# A nanobody against acylphosphatase: side chains at a strand and helix surface

An isoleucine on a β-strand of acylphosphatase was the most distinctive residue of this site, a greasy side chain set among arginines and glutamates. The starting nanobody (VHH) reached it with both CDR1 and CDR3, while CDR2 lay against a neighbouring helix.

Target sequence: MRHFDIQVYGRVQGVGFRFAARKEARKLGLRGWVSNEMDGSVRAAVEGPEDRCYAFIRWCRQGPGYSWVERIEIGEASCRGLGVFSIR

Starting nanobody: QVQLQESGGGLVQAGGSLTLSCAVSGLTSRILRLGWFRQAPGKEREFVAAISTVLDETYYTDSVKGRFTISRDNAKNTVFLQMNSLKPEDTAVYYCAASKRYKGYGRLTPSQVDYWGQGTQVTVSS

In silico complex, binder last:
């Protein structure tokens, strides 16, 4: 059980990123959340098995639909017992 | 709790090739970036190359692009630096580096490095 903090930069707000992220995280069985940030980035937290967390990170780097991901930042932290993956 | 052990250094003539290896042991699942730095006598330790462990994205300092290739064997927790077309200016102690964070455009800075190896000497004779 791992916890990753993720921040995604580029054309990532206003393009359905958060909705697609919730769908993907739920498909992977991950808990956590995704949120738009004031600097135009998208921030997420995921908790789950390492391989599922890595799959979500790779999905974020690729970016859905009309998004364009310039770069991604990733850090690990202790699990916090996050709930069902939600949009914030 | 991560240990890095470099090998593969040595003396090589200009134009030659050398492969450095770095064995990564301990709590290795927490490493998000691996890379190489080098330090010539009297100079600061400088970034050479990095690879992300999740995304397999690579980055190189300009002076080694097209000549050096970083890669890794995920099953063995080993990172490699293939050095081709070596120049006397590449002479340095090469350090394996590991970071628990992925930040920026793949480049590592010394302050972002959580674990250092002990170094391996590469000497390129003219």
């Amino acid at each position: 059980m791992r916890h990753f903090d993720i921040q995604v930069y580029g054309r990532v707000q206003g393009v359905g990123f958060r909705f697609a992220a919730r769908k993907e995280a739920r498909k992977l069985g991950l808990r956590g959340w995704v949120s738009n940030e004031m600097d135009g980035s998208v921030r997420a937290a995921v908790e789950g098995p390492e391989d599922r967390c890595y799959a979500f990170i790779r999905w974020c780097r690729q970016g859905p639909g009309y998004s364009w991901v310039e770069r991604i930042e990733i850090g690990e932290a202790s699990c916090r017992g996050l709930g069902v993956f939600s949009i914030r | 709790q991560v240990q890095l052990q470099e090998s593969g250094g040595g003396l090589v003539q200009a134009g030659g090739s050398l492969t450095l290896s770095c064995a990564v042991s301990g709590l290795t699942s927490r490493i998000l970036r691996l890379g190489w730095f080098r330090q010539a006598p009297g100079k600061e330790r400088e970034f050479v190359a990095a690879i992300s462990t999740v995304l397999d994205e690579t980055y190189y300092t300009d002076s080694v692009k097209g000549r050096f290739t970083i890669s890794r064997d995920n099953a063995k927790n080993t990172v490699f630096l293939q050095m081709n077309s070596l120049k006397p200016e590449d002479t340095a102690v090469y350090y394996c580096a590991a970071s628990k964070r992925y930040k920026g455009y793949g480049r590592l800075t010394p302050s972002q490095v959580d674990y250092w190896g002990q170094g391996t000497q590469v000497t390129v004779s003219s």

All complexes here were computer models, and every binding outcome was predicted from them rather than measured. Positions run sequentially along each chain and do not follow an antibody numbering scheme. Each variant was compared with its parent, the best design up to that point.

## 1. L to F at position 55

The mutation L to F at position 55, in CDR2, was predicted to be advantageous. The leucine had rested against R58 and R61 on the target helix. Phenylalanine kept those contacts and also reached the target's I57 on the helix and I72 and I74 on the strand. The larger ring probably filled a hydrophobic space between helix and strand that leucine could not span. This variant became the parent.

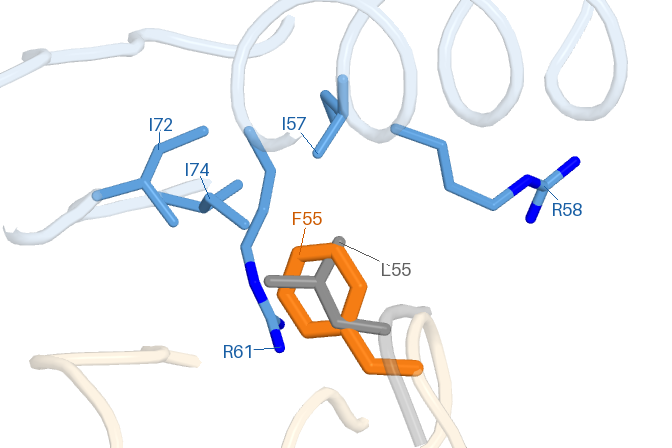
L to F at position 55, with the old side chain in gray, the new one in orange and target residues I57, R58, R61, I72 and I74 in blue. Throughout, dashed lines are the polar contacts of just the one model drawn; only those that persist from model to model count as bonds in the text.

## 2. K to E at position 103

Predicted binding was essentially unchanged by K to E at position 103, in CDR3. In the parent, the lysine lay along the target's E73 and formed a salt bridge with it. Glutamate only grazed target residues R71, I72 and E73. Since reversing the charge had so little effect, the salt bridge seemed to contribute little, as is common for ion pairs exposed to water. The parent was kept.

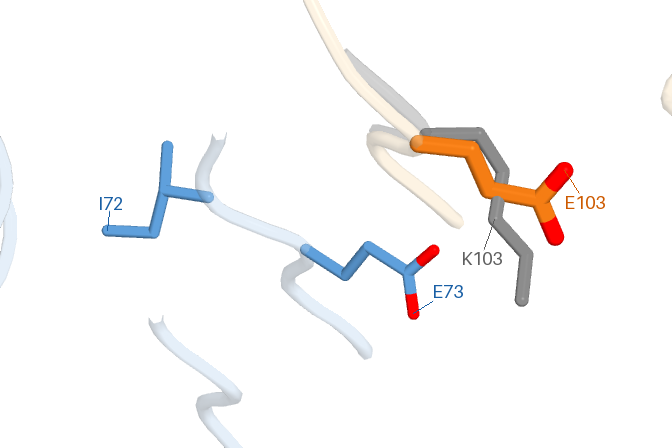
K to E at position 103, shown with target residues I72 and E73.

## 3. Y to W at position 102

Y to W at position 102, in CDR3, was predicted to be severely damaging. The tyrosine had covered the target's I72 and I74, and its main chain was hydrogen-bonded to that of I74. With tryptophan, the nanobody could not be placed reliably on the target. The bulkier ring may have been hard to accommodate, although there was no trustworthy complex in which to check this. Tyrosine stayed.

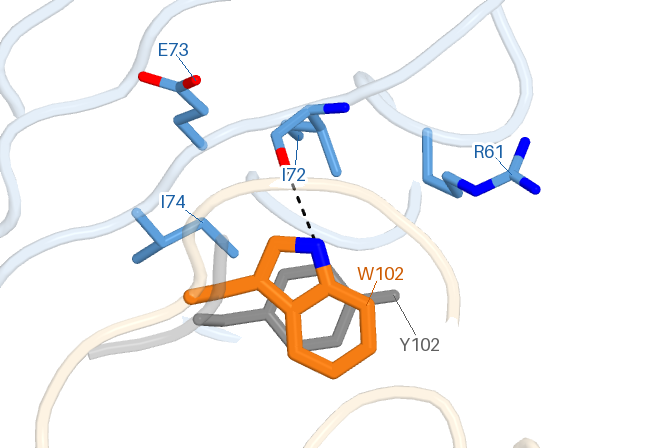
Y to W at position 102, shown with target residues R61, I72, E73 and I74.

## 4. L to F at position 32

With L to F at position 32, in CDR1, predicted binding improved. Leucine had touched only the target's I74, whereas phenylalanine also met F4 and G75. Glycine has no side chain and leaves a flat patch of strand, which probably suited an aromatic ring.

The surrounding loop adjusted too. The nanobody's R30 gained a salt bridge to the target's E50, contact with its Y54 and a backbone hydrogen bond to its E76, while the nanobody's S29 lost a backbone hydrogen bond to the target's R2. Some of the benefit may have come from this rearrangement. The new parent carried both F32 and F55.

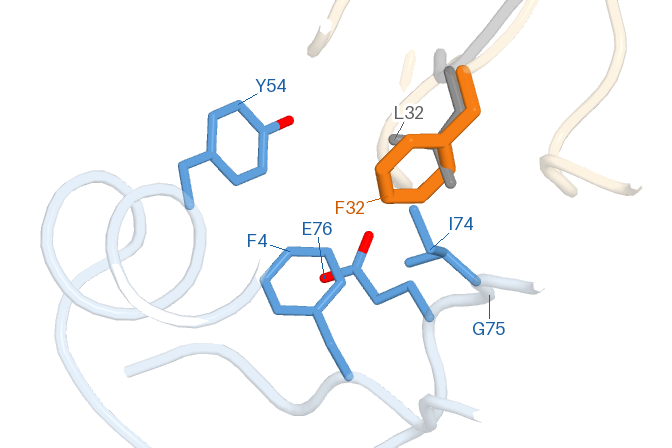
L to F at position 32, shown with target residues F4, Y54, I74, G75 and E76.

## 5. F to V at position 32

Predicted binding was greatly reduced by F to V at position 32. The parent's ring spanned the target's F4, I74 and G75, but the valine variant gave no dependable model of the complex. Valine is hydrophobic yet short and branched near the backbone, so it presumably could not cover the same patch. The mutation was dropped.

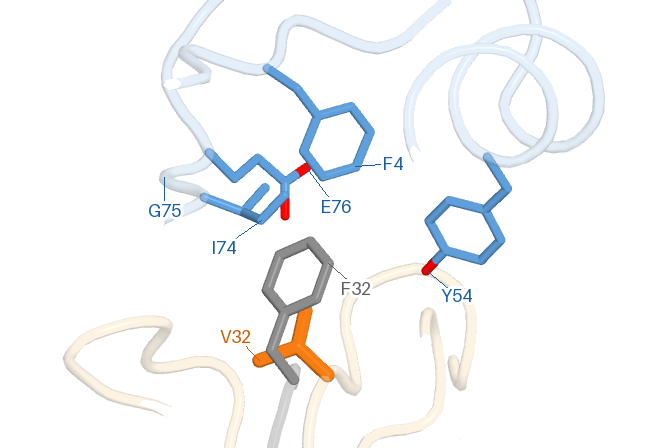
F to V at position 32, shown with target residues F4, Y54, I74, G75 and E76.

## 6. R to Y at position 30

The mutation R to Y at position 30, in CDR1, was predicted to be tolerated, with no clear gain. Arginine had formed a salt bridge with the target's E50 and both leaned on and hydrogen-bonded to the target's Y54. Tyrosine gave up the salt bridge and that hydrogen bond, but sat against the target's F4 and Y54 and kept the backbone hydrogen bond to E76. The added aromatic contact may have offset the lost polar ones. The parent did not change.

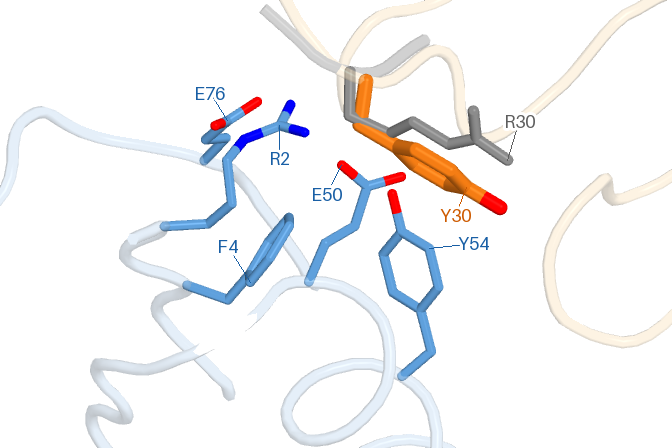
R to Y at position 30, shown with target residues R2, F4, E50, Y54 and E76.

## 7. R to N at position 101

For R to N at position 101, in CDR3, the prediction was a large reduction in binding. Arginine had only brushed the target's I74, and asparagine was similarly peripheral beside I74 and G75, so the direct contacts did not explain the result.

Other residues shifted, however. The nanobody's G104 gained a main-chain hydrogen bond with the target's I72, its R30 and K103 lost their salt bridges to the target's E50 and E73, and its F32 lost contact with the target's G75. Position 101 may therefore have helped to position the loops. Arginine was retained.

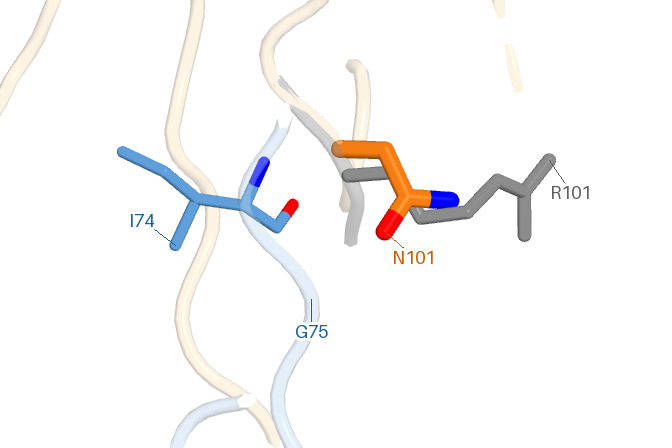
R to N at position 101, shown with target residues I74 and G75.

## 8. Y to S at position 102

Y to S at position 102 sharply reduced predicted binding. The modelling found no convincing arrangement of the two proteins. Serine keeps a hydroxyl and could in principle make the same main-chain hydrogen bond, but it lacks the ring that covered the target's I72 and I74. That cover was probably an important part of tyrosine's contribution, and the parent was kept.

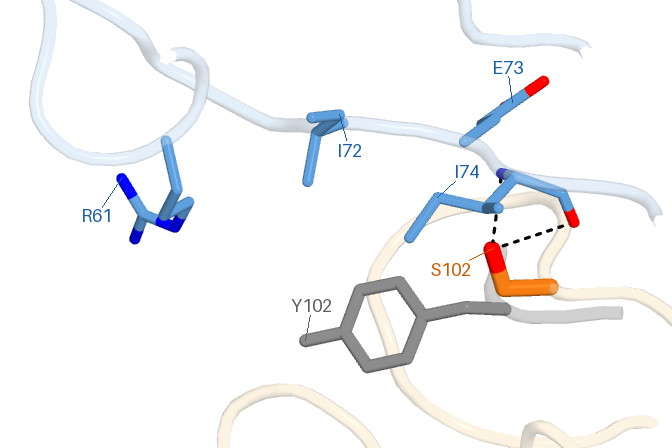
Y to S at position 102, shown with target residues R61, I72, E73 and I74.

## 9. R to K at position 30

Predicted binding was improved by R to K at position 30. Lysine lost arginine's salt bridge to the target's E50, but preserved the contact and hydrogen bond with the target's Y54 and the backbone hydrogen bond to E76. It also settled against the target's F4.

Lysine thus combined the F4 contact seen with tyrosine and the Y54 hydrogen bond seen with arginine. Its slender hydrocarbon chain and polar tip plausibly allowed it to do both jobs. K30 joined F32 and F55 in the parent.

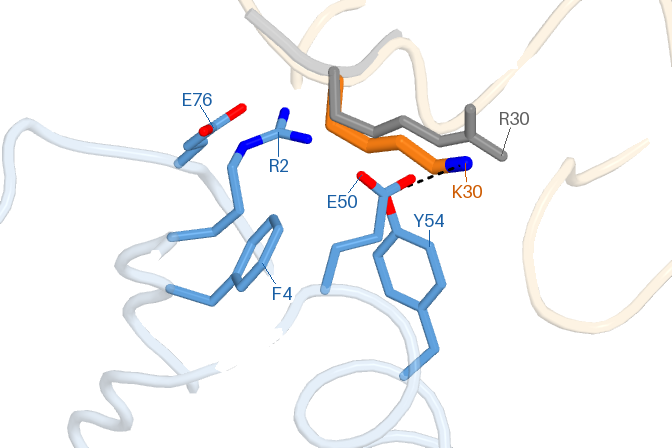
R to K at position 30, shown with target residues R2, F4, E50, Y54 and E76.

## 10. F to N at position 32

The mutation F to N at position 32 was predicted to be highly damaging. No reliable complex emerged once the ring over the target's F4, I74 and G75 was gone. Asparagine is both smaller and polar, and would probably pay to shed water on this patch while covering little of it. Phenylalanine remained.

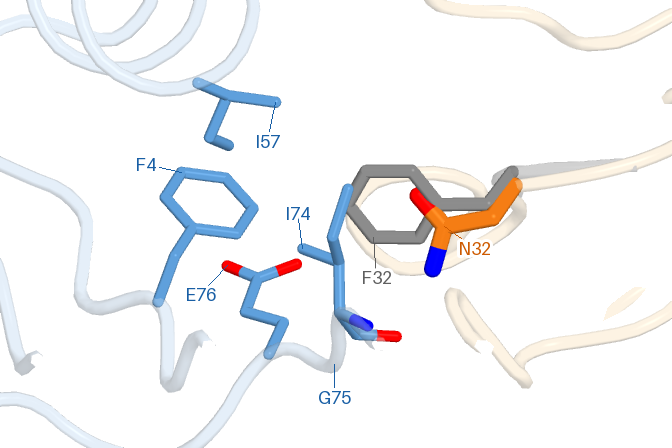
F to N at position 32, with the variant laid onto the earlier design's pose and shown with target residues F4, I57, I74, G75 and E76.

## 11. E to R at position 57

With E to R at position 57, in CDR2, predicted binding fell steeply. The nanobody's glutamate had formed a salt bridge with R61 on the target helix, and the arginine variant had no well-defined binding mode. The mutation removed that arginine's counter-charge and would have put a like charge beside it, either of which could account for the loss. It was not carried forward.

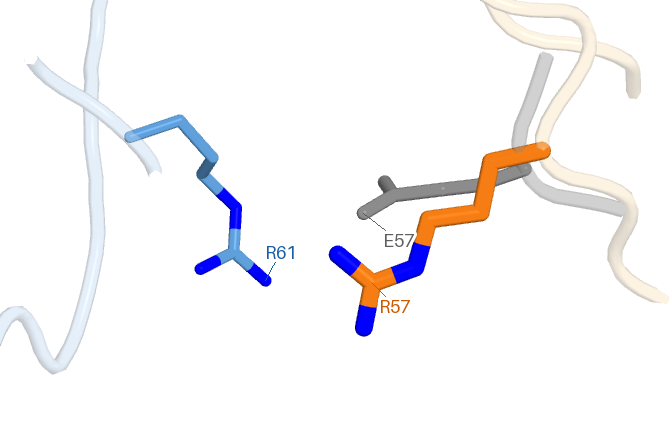
E to R at position 57, with the variant laid onto the earlier design's pose and shown with target residue R61.

## 12. F to Y at position 32

F to Y at position 32 was predicted to be very damaging. Tyrosine differs from phenylalanine by only a hydroxyl, yet the nanobody's placement became uncertain. The space by the target's F4, I74 and G75 may have offered that hydroxyl neither room nor a hydrogen-bond partner. Together with the leucine, valine and asparagine results, this suggested a preference for a large but entirely nonpolar side chain. The parent stood.

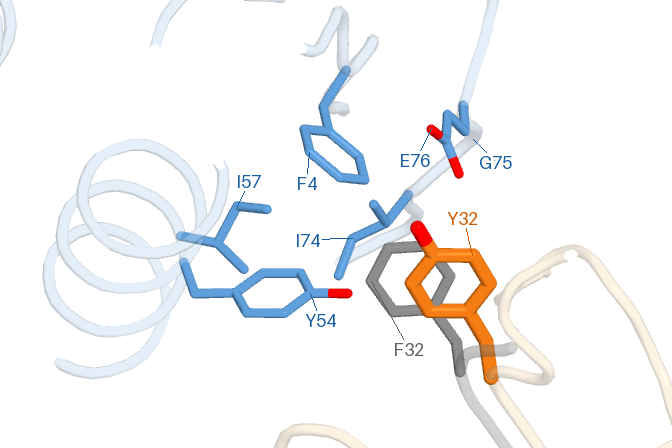
F to Y at position 32, shown with target residues F4, Y54, I57, I74, G75 and E76.

## 13. R to Y at position 101

R to Y at position 101 left predicted binding about the same. Where arginine had skimmed the target's I74, tyrosine lay against G75. A positive charge was evidently not required here. Arginine and tyrosine are both much larger than asparagine, so bulk that supported the loops could explain the pattern. With no gain, the parent kept R101.

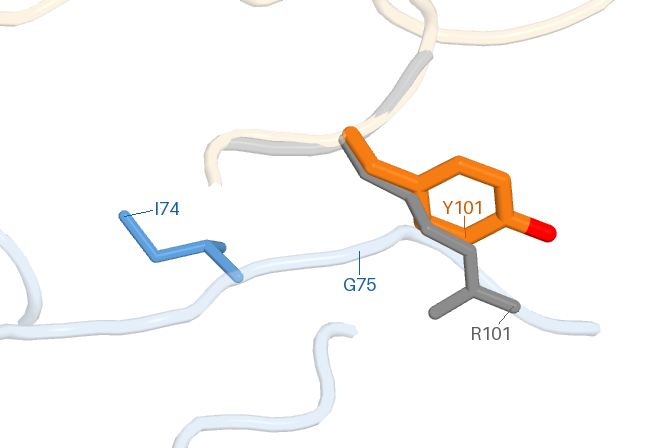
R to Y at position 101, shown with target residues I74 and G75.

## 14. Y to W at position 102

Made this time in the parent carrying K30 and F32, Y to W at position 102 again reduced predicted binding greatly. The complex could now be modelled. Tryptophan kept tyrosine's contacts with the target's I72 and I74 and the main-chain hydrogen bond to I74, and added a hydrogen bond to the I72 backbone.

The nanobody's K103 lost its salt bridge with the target's E73, but that pair had seemed dispensable in variant 2. The contacts therefore did not account for so large a drop, and strain from the bigger ring was only a possibility. The mutation was discarded.

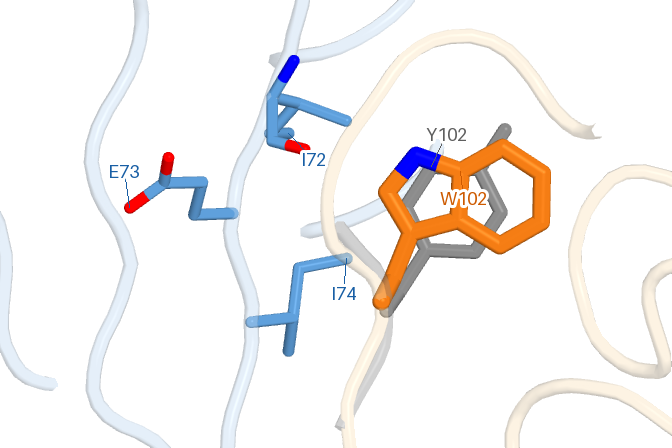
Y to W at position 102, shown with target residues I72, E73 and I74.

## 15. K to D at position 103

Predicted binding was reduced by K to D at position 103. Lysine's contact and salt bridge with the target's E73 gave way to a backbone hydrogen bond with the target's R71. The nanobody's G104 gained a main-chain hydrogen bond with the target's I72, and its Y105 came to touch and hydrogen-bond with R71.

These additions did not make up for the change. Glutamate had been tolerated in an earlier parent, so negative charge alone was an unlikely cause. The shorter aspartate may have drawn CDR3 into a less favorable position. Lysine stayed.

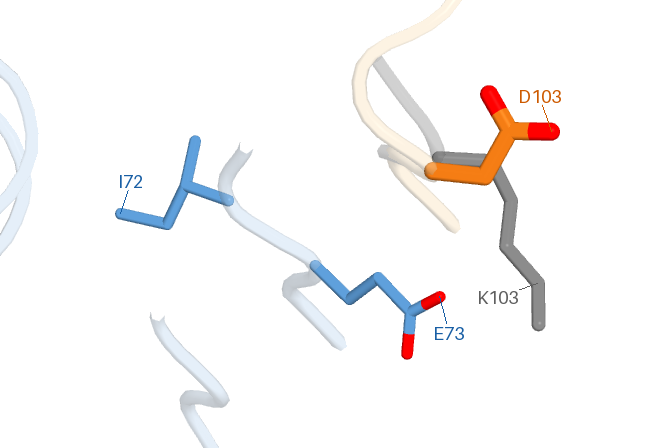
K to D at position 103, shown with target residues I72 and E73.

## 16. Y to P at position 102

The mutation Y to P at position 102 was predicted to be severely damaging. It yielded no credible bound structure. Proline removes the aromatic ring that covered the target's I72 and I74, restricts the backbone and has no amide hydrogen to donate. It could therefore have disturbed both the side-chain contacts and the main-chain pairing with I74. The parent was retained.

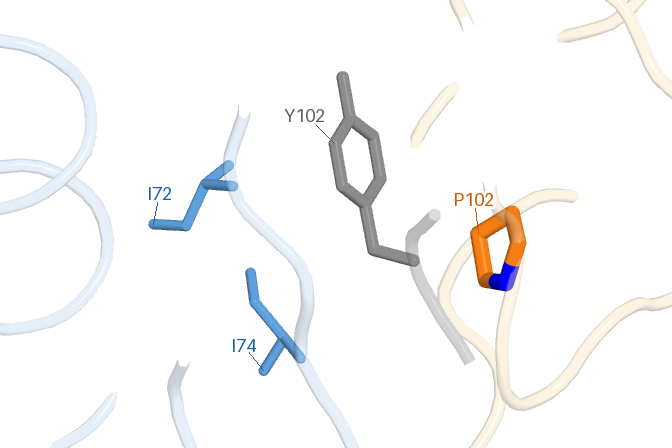
Y to P at position 102, with the variant laid onto the earlier design's pose and shown with target residues I72 and I74.

## 17. E to S at position 57

E to S at position 57 brought a large reduction in predicted binding. Glutamate's salt bridge to the target's R61 disappeared, and serine made no consistent contact with the target. The nanobody's V54 also lost a backbone hydrogen bond to the target's R58. Because a neutral replacement was damaging as well as a positive one, the salt bridge itself probably helped to hold CDR2 against the helix. Glutamate was kept.

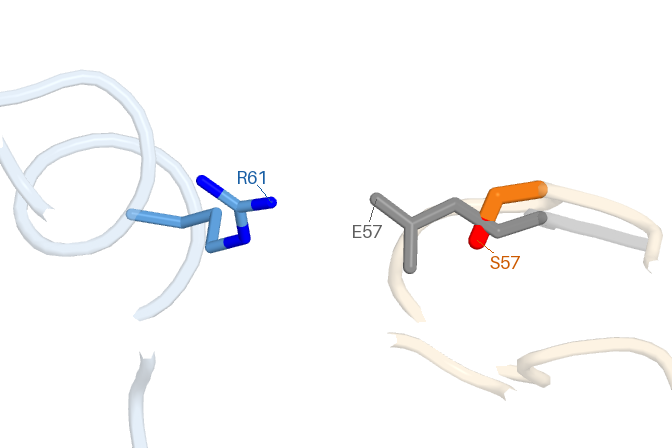
E to S at position 57, shown with target residue R61.

## The final design and what the target favors

The best design was variant 9, which carried L to F at position 55, L to F at position 32 and R to K at position 30. Its predicted binding was far better than that of the starting nanobody, and its interface was modelled with confidence.

Final nanobody: QVQLQESGGGLVQAGGSLTLSCAVSGLTSKIFRLGWFRQAPGKEREFVAAISTVFDETYYTDSVKGRFTISRDNAKNTVFLQMNSLKPEDTAVYYCAASKRYKGYGRLTPSQVDYWGQGTQVTVSS

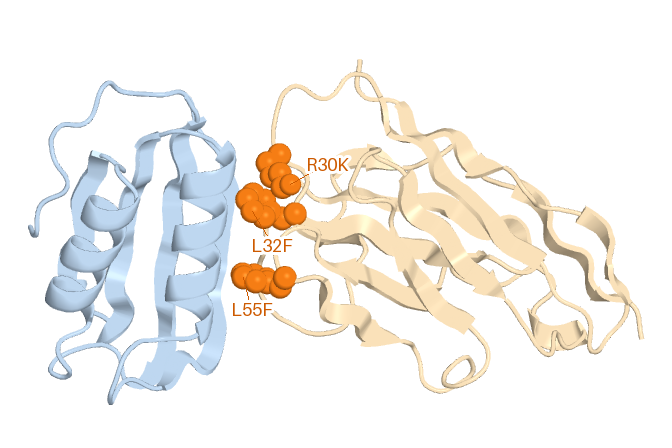
The whole final complex, with the target in pale blue, the nanobody in pale orange and the side chains that differ from the start as orange spheres.

The predictions favored three aromatic side chains around the target's I74, one from each CDR. Phenylalanine at nanobody position 32 covered the target's F4, I74 and G75, and phenylalanine at 55 bridged the target's helix and strand. Tyrosine at 102 lay over the target's I72 and I74 while pairing with the strand's main chain.

Around this core, they favored glutamate at nanobody position 57, opposite the target's R61, and lysine at 30, against the target's F4 and Y54. The nanobody's V54 also met the helix but was never varied. Position 101 accepted a large residue, arginine or tyrosine, and position 103 accepted lysine or glutamate.

The predictions argued against small or polar residues at nanobody position 32, including tyrosine, and against tryptophan, serine or proline at 102. They also disfavored losing the acid at 57, asparagine at 101 and aspartate at 103. Overall, they favored rings closely matched to the target's hydrophobic surface and the salt bridge to its R61, while extra hydrogen bonds were no guarantee of improvement.